Designing a minibinder against V-type ATP synthase subunit D

How can a small helical protein hold on to a surface where oily and aromatic side chains lie among charged groups and exposed backbone? It must cover the nonpolar parts without leaving the polar ones short of partners. The target here is subunit D of the Brachyspira V-type ATP synthase, or possibly one domain of it.

Target sequence: MPTLKSKEAALRLEVRKITAEIELLKDEYQKLVKQNQNYNGFWTEFPEIVKIRNVNSEQKNIAGVKVSILTGIDFDIENVSMFNMPSWIRLAINMFELLMTLQIKIEMTENRLNALAYAKEKNYSES

Starting binder, 89 residues: MLRREIRRISARYGSGPIGRFRTLVAVFELAERPFGIRFESDEERVDVFENLILNYADARRRNPGRPLAEIIREAVERTLREVRRAQAQ

Here is the predicted structure of the unmutated complex.
Amino acid sequence: MPTLKSKEAALRLEVRKITAEIELLKDEYQKLVKQNQNYNGFWTEFPEIVKIRNVNSEQKNIAGVKVSILTGIDFDIENVSMFNMPSWIRLAINMFELLMTLQIKIEMTENRLNALAYAKEKNYSES
Amino acid sequence: MLRREIRRISARYGSGPIGRFRTLVAVFELAERPFGIRFESDEERVDVFENLILNYADARRRNPGRPLAEIIREAVERTLREVRRAQAQ
């Protein structure tokens, strides 16, 4: 069926594009970590200081597969008073939010890859 | 570093997660003077504070029954020794 062969080619192309995107995101993450520490301690030991209120996403159809694309993250520190805290704490929070956003983007992009790879396998089995 | 000052700060902020964070911040800022350390930027200060958090987590894991103030003192002293050594090179 031309439709099945066309769908397989589209899925193969999208998987390749997403794999390349993941590598670029991981490279950007590593550059930031080299410049500023990964702040894993902050995230692991004090999750109560910065909370994710919402992970914003859009649904898209890629080669017949519905996937979610990250559009932004809403962070919440309103439950923690920053009164009398040194100004460099705000810098730490900003850097942590940036790294966390990139980590989540990578995770969601990997999930998109997994969904498309599964659809590709299923399409192959039917052909 | 004064053990009594760390205990006073810890008692002031409490032993909950927010209190521990505030205590680490306050103790970190007070400790700079006894070790004669000056940071060149707020970015450096943030990086060293992250190392303090990691050293705190390690000290807490290794010493689960030790009083909070002693765990914090160990972490701060280790962190500032590391900074002093790095700055001497």

Every structure and every effect on binding below is computed, a judgment drawn from how a prediction model rates the interface, and nothing is measured. The binder begins with helices 2 and 3 against the target. Each design alters the running best and is compared with it.

1. Q: What do D47E, E50F and I53Y, all in binder helix 3, do together?

A: The design is less likely to bind, by the model, and is set aside. Asp47 hydrogen-bonds to target Tyr39, whereas Glu47 only grazes Gln35. Glu50 hydrogen-bonds to the target backbone at Asn40, Gly41 and Phe42; Phe50 cannot, and lies against Tyr39, Ala92 and Phe96. Tyr53 keeps target Phe42 and Phe46 but loses Gly41 and Glu45. The new nonpolar contacts may not repay the lost hydrogen bonds.

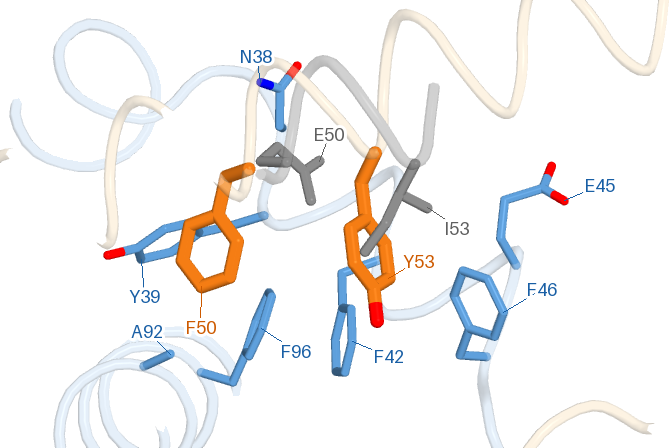
E50F and I53Y, with old side chains in gray, new ones in orange and target residues, including Tyr39, Phe42, Phe46 and Phe96, in blue. Here and below, any dashes link polar atoms that lie close in one sampled model; the text goes by what most predictions agree on, which may be fewer bonds.

2. Q: What if E50F and I53Y come with V46A, also in helix 3?

A: The set is predicted to be strongly deleterious, and the start remains the running best. Val46 normally sits among target Tyr39, Trp88, Leu91 and Ala92. With it shortened and both rings added, the model cannot place the binder reliably, so no new contacts can be read.

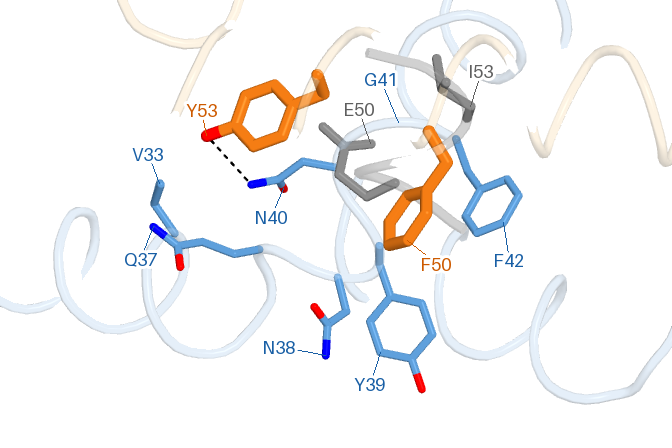
E50F and I53Y near target Tyr39, Asn40, Gly41 and Phe42.

3. Q: How does F28M, in helix 2, fare?

A: It is predicted to be beneficial and joins the running best. Both Phe28 and Met28 touch target Trp88, while binder Ile18 loses touch with target Glu48. Flexible methionine may fit the indole better than a rigid ring does, but the contacts alone do not explain the gain.

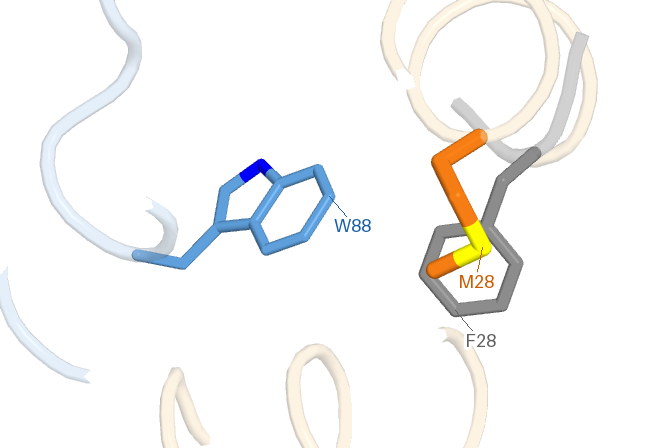
F28M beside target Trp88.

4. Q: What does V46A do by itself?

A: The model finds the binder less likely to bind, so Val46 stays. Ala46 retains target Tyr39 but no longer reaches Trp88, Leu91 or Ala92, and binder Glu43 loses Leu91. In this arrangement, removing valine's methyl groups probably leaves a gap.

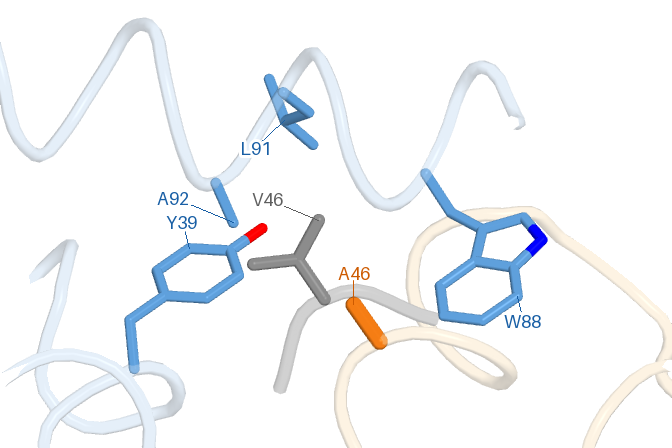
V46A with target Tyr39, Trp88, Leu91 and Ala92.

5. Q: And I53Y alone?

A: The prediction is strongly deleterious, and the change is dropped. Ile53 rests against target Gly41, Phe42, Glu45 and Phe46, but with tyrosine there the model settles on no trustworthy complex. The larger ring may lack room while its neighbours stay as they are.

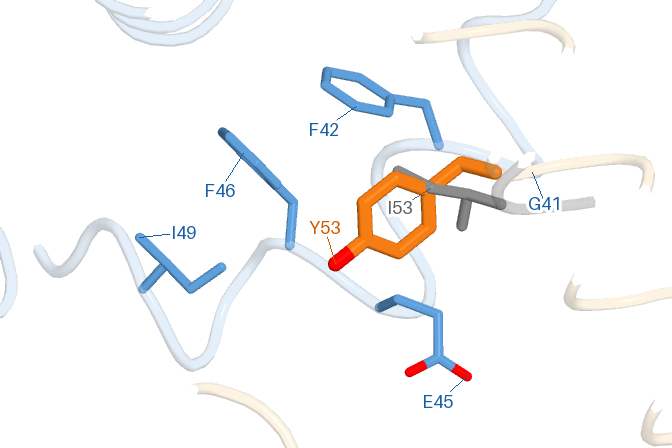
I53Y near target Gly41, Phe42, Glu45 and Phe46.

6. Q: What happens when the loop change I37L accompanies E50F and I53Y?

A: This design is far less likely to bind, by the model, and is not kept. Binder residue 37 has no lasting target contact in either form. Phe50 trades the backbone hydrogen bonds for contacts that include target Ala92, Met95 and Phe96. Tyr53 hydrogen-bonds to target Glu45 but leaves Phe46, as do binder Arg20 and Leu24. Uncovering that ring may contribute to the loss.

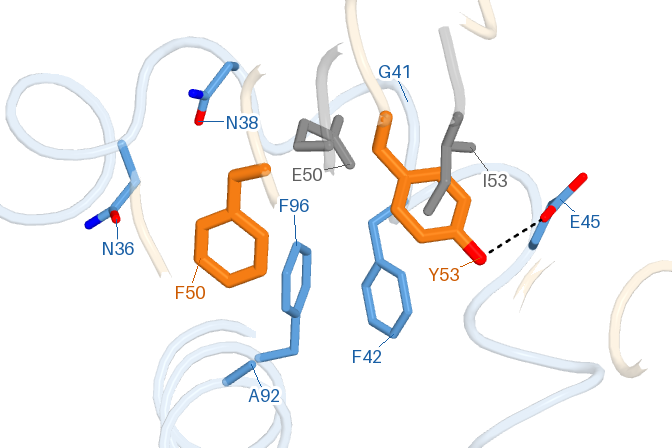
E50F and I53Y with target Gly41, Phe42, Glu45, Ala92 and Phe96.

7. Q: What about P34L, in helix 2, with V46A and E50F?

A: A strongly deleterious effect is predicted, leaving the running best unchanged. Neither Pro34 nor Leu34 engages the target steadily. Ala46 holds only target Ala92, and Phe50 meets Asn38, Tyr39, Phe42 and Ala92. The design gives up both valine's packing and glutamate's hydrogen bonds, though replacing proline could also affect the binder's own shape.

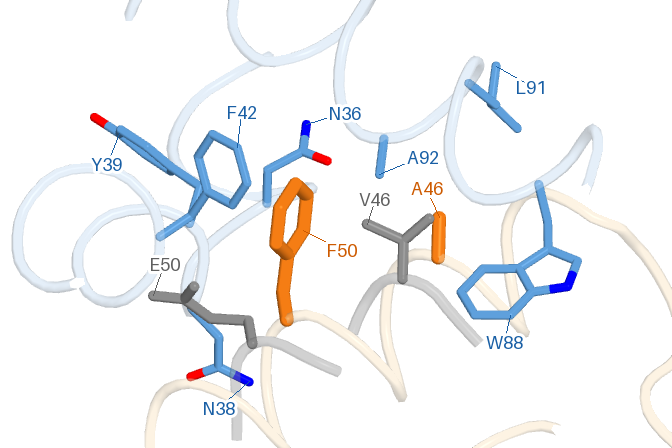
E50F and V46A near target Tyr39, Phe42, Trp88, Leu91 and Ala92.

8. Q: What does E50F do alone?

A: It makes the binder less likely to bind, by the model, so Glu50 stays. Phe50 touches a broad patch, including target Tyr39, Phe42, Met95 and Phe96, but the hydrogen bonds to the target backbone disappear. Binder Val46 also loses target Tyr39. Here the added nonpolar contact seems a poor exchange for a polar anchor.

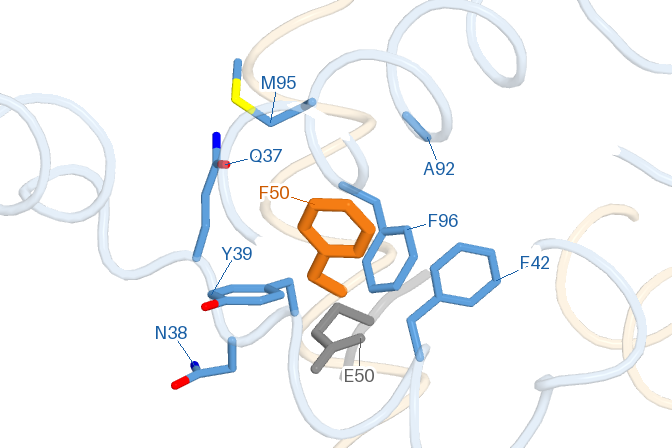
E50F with target Tyr39, Phe42, Met95 and Phe96.

9. Q: What do V46A, E50F and I53Y do with Met28 present?

A: Together they are predicted to be beneficial, and this becomes the running best. The binder settles into a different position. Ala46 lies against target Leu91 and Ala92, Phe50 reaches Leu32, Met95, Phe96 and Leu99, and Tyr53 meets Phe46, Pro47 and Phe96. Plausibly the small alanine lets helix 3 reseat so that both rings find nonpolar partners. Each change alone is deleterious in the model, and so is this same trio in design 2, which differs only in having Phe28. The predicted gain therefore depends on the whole combination.

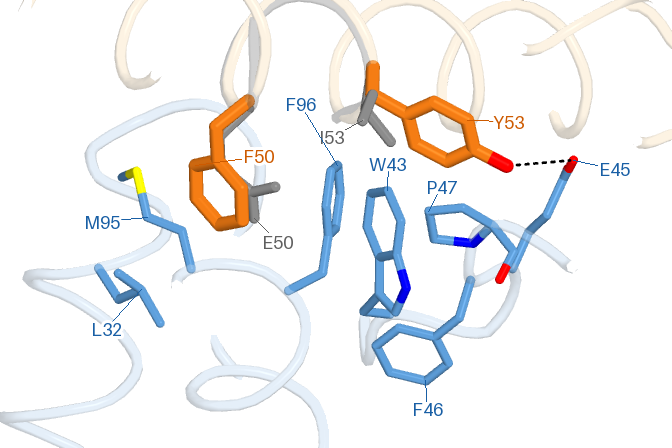
E50F and I53Y with target Leu32, Phe46, Met95 and Phe96, the old binder laid onto the new pose.

10. Q: How do P17N in helix 2, and R45H and L54W in helix 3, fare?

A: The model makes this design far less likely to bind, and none is carried forward. Asn17 touches target Glu48 as proline does, and His45 keeps arginine's contact with target Trp88 while adding a hydrogen bond. Trp54 exchanges leucine's partners, target Asn36 and Trp43, for Asn38, and binder Phe50 loses target Leu32. The bulky indole may disturb helix 3, but its share is not isolated.

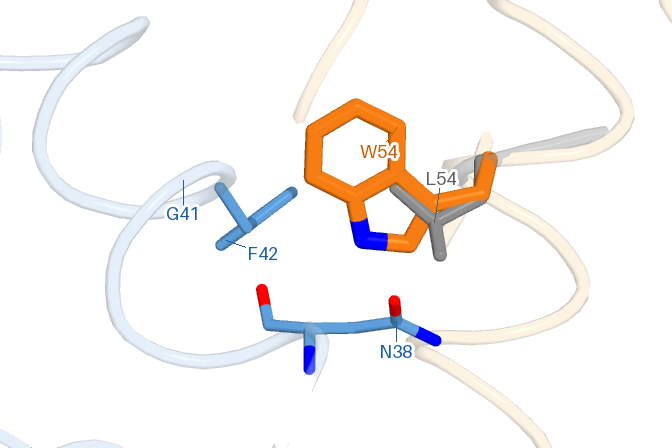
L54W near target Asn38, Gly41 and Phe42, the old binder laid onto the new pose.

11. Q: What is the effect of E82A, in helix 4?

A: It is predicted to be neutral and is not adopted. Glu82 only brushes target Asn36, and Ala82 makes no lasting contact. So marginal a side chain probably has little to lose.

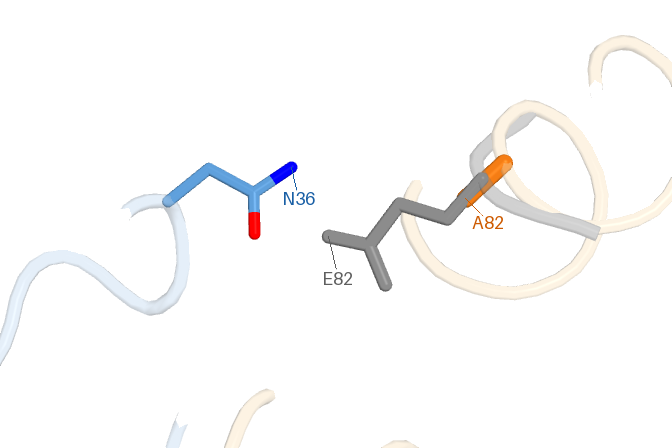
E82A near target Asn36.

12. Q: What about S10A in helix 1, with E43S and D47E in helix 3?

A: The design is more likely to bind, by the model, and takes over as the running best. Binder residue 10 stays clear of the target. Ser43 has only a light touch on target Leu91, where Glu43 rests against it. Glu47 preserves aspartate's salt bridge to target Lys34 and contact with Met95. Elsewhere, binder Pro17 gains target Glu45, Ile18 gains Asn79, and Phe21 moves from Pro47 to Phe46. Removing a charge beside leucine may help, as may the helix preference of alanine and glutamate, but no change can be credited alone.

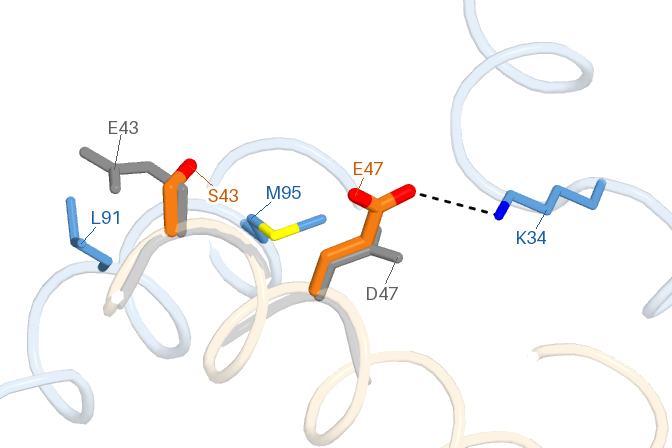
D47E and E43S with target Lys34, Leu91 and Met95.

13. Q: What does P17A do in helix 2?

A: The change is predicted to be deleterious, so proline stays. Pro17 touches target Glu45 and Glu48, while Ala17 keeps only Glu48. Nearby, binder Ile18 loses target Ile49 and Asn79, and Phe21 leaves Phe46 for Pro47 and Met85. Proline's rigid ring may help position this end of the helix.

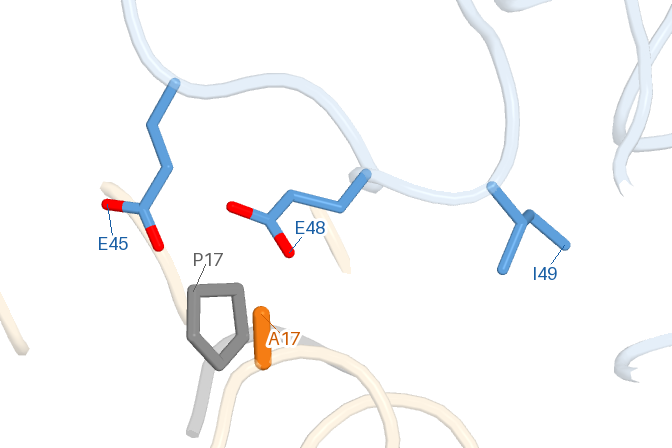
P17A near target Glu45, Glu48 and Ile49.

14. Q: What about E47L, in helix 3?

A: Binding is about as likely as before, by the model, and the running best keeps Glu47. Leucine gives up the salt bridge to target Lys34 but still touches Met95. Either the ion pair adds little, as is common near solvent, or leucine's nonpolar contact makes up for it.

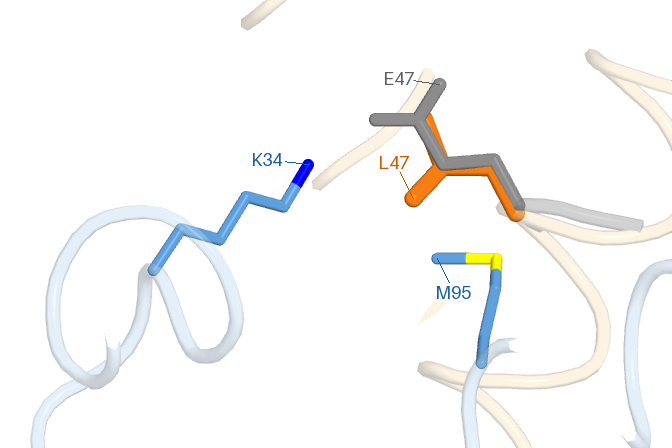
E47L with target Lys34 and Met95.

15. Q: What follows from R3L in helix 1, with F50L and Y53V?

A: The prediction is strongly deleterious, and all are discarded. Binder residue 3 has no regular target partner either way. Leu50 keeps target Phe96 but loses Leu32, Met95 and Leu99. Val53 keeps target Phe42, Phe46 and Phe96 but loses Ile49. The smaller side chains probably underfill the patch, although their effects are not separated.

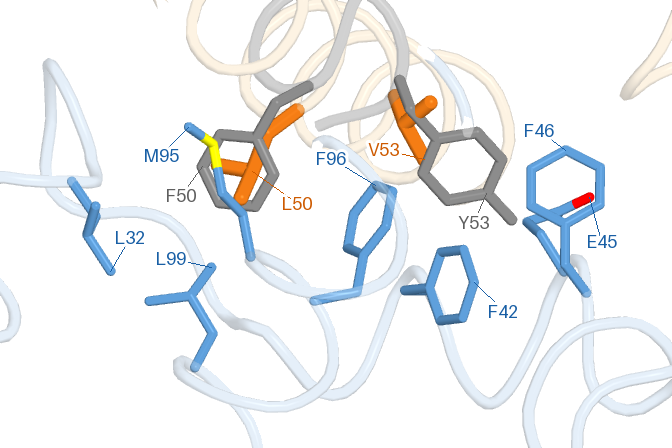
F50L and Y53V with target Leu32, Phe42, Phe46, Met95, Phe96 and Leu99.

16. Q: How do A46W and R60K in helix 3, with R78T in helix 4, fare?

A: By the model, the design is far less likely to bind, and it is set aside. The binder moves as Trp46 leaves alanine's partner, target Leu91, and spreads over Tyr39, Phe42, Trp43, Ile89 and Ala92. Lys60 loses arginine's salt bridge to target Glu45, and Thr78 loses the hydrogen bond to target Asn36. Tryptophan may push helix 3 out of place, but the lost polar links could matter too.

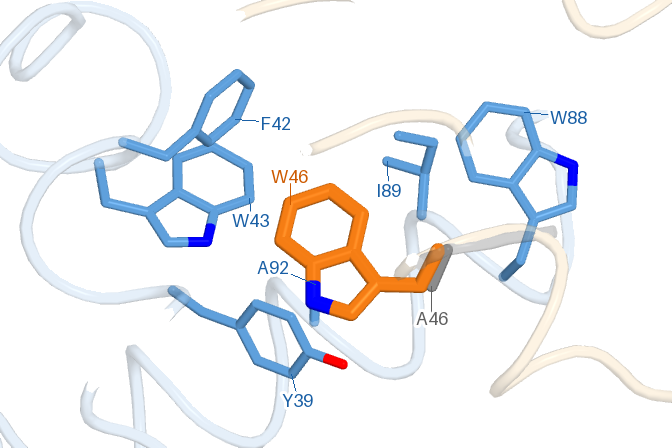
A46W with target Tyr39, Phe42, Trp43, Ile89 and Ala92, the old binder laid onto the new pose.

The best overall is design 12, carrying S10A, F28M, E43S, V46A, D47E, E50F and I53Y. The model is confident in its interface and finds it far more likely to bind than the start.

Final sequence: MLRREIRRIAARYGSGPIGRFRTLVAVMELAERPFGIRFESDSERAEVFFNLYLNYADARRRNPGRPLAEIIREAVERTLREVRRAQAQ

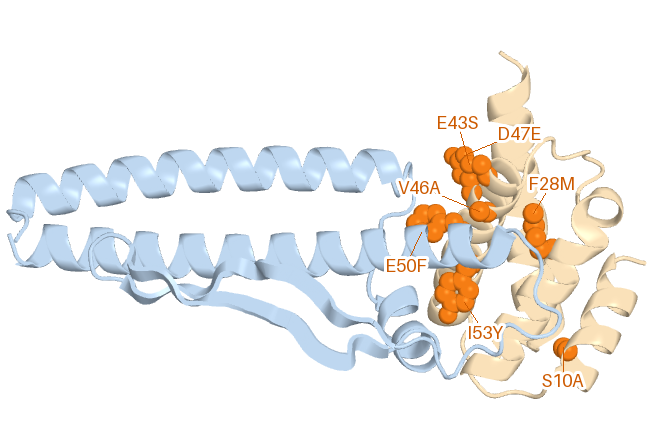
The whole final complex, with the target in pale blue, the binder in pale orange and side chains that differ from the start as orange spheres.

What, then, does this target want? The predictions favor a nonpolar centre on binder helix 3: Phe50 against target Leu32, Met95, Phe96 and Leu99, Tyr53 against Phe42, Phe46, Ile49 and Phe96, and a small Ala46 beside Leu91 and Ala92. These are favored as a set, together with a flexible Met28 at target Trp88. On helix 2, proline is preferred to alanine at 17, and Phe21 covers target Phe46, Ile49 and Ile89.

Around that centre, the modelled interface pairs binder Arg20 and Arg60 with target Glu45, and binder Arg78 with target Asn36, though none is tested alone. Binder position 47 accepts glutamate or leucine, and 82 glutamate or alanine. The predictions argue against introducing the changes at 46, 50 and 53 singly and, less certainly because other changes come with them, against shrinking the two rings or placing tryptophan at 46 or 54.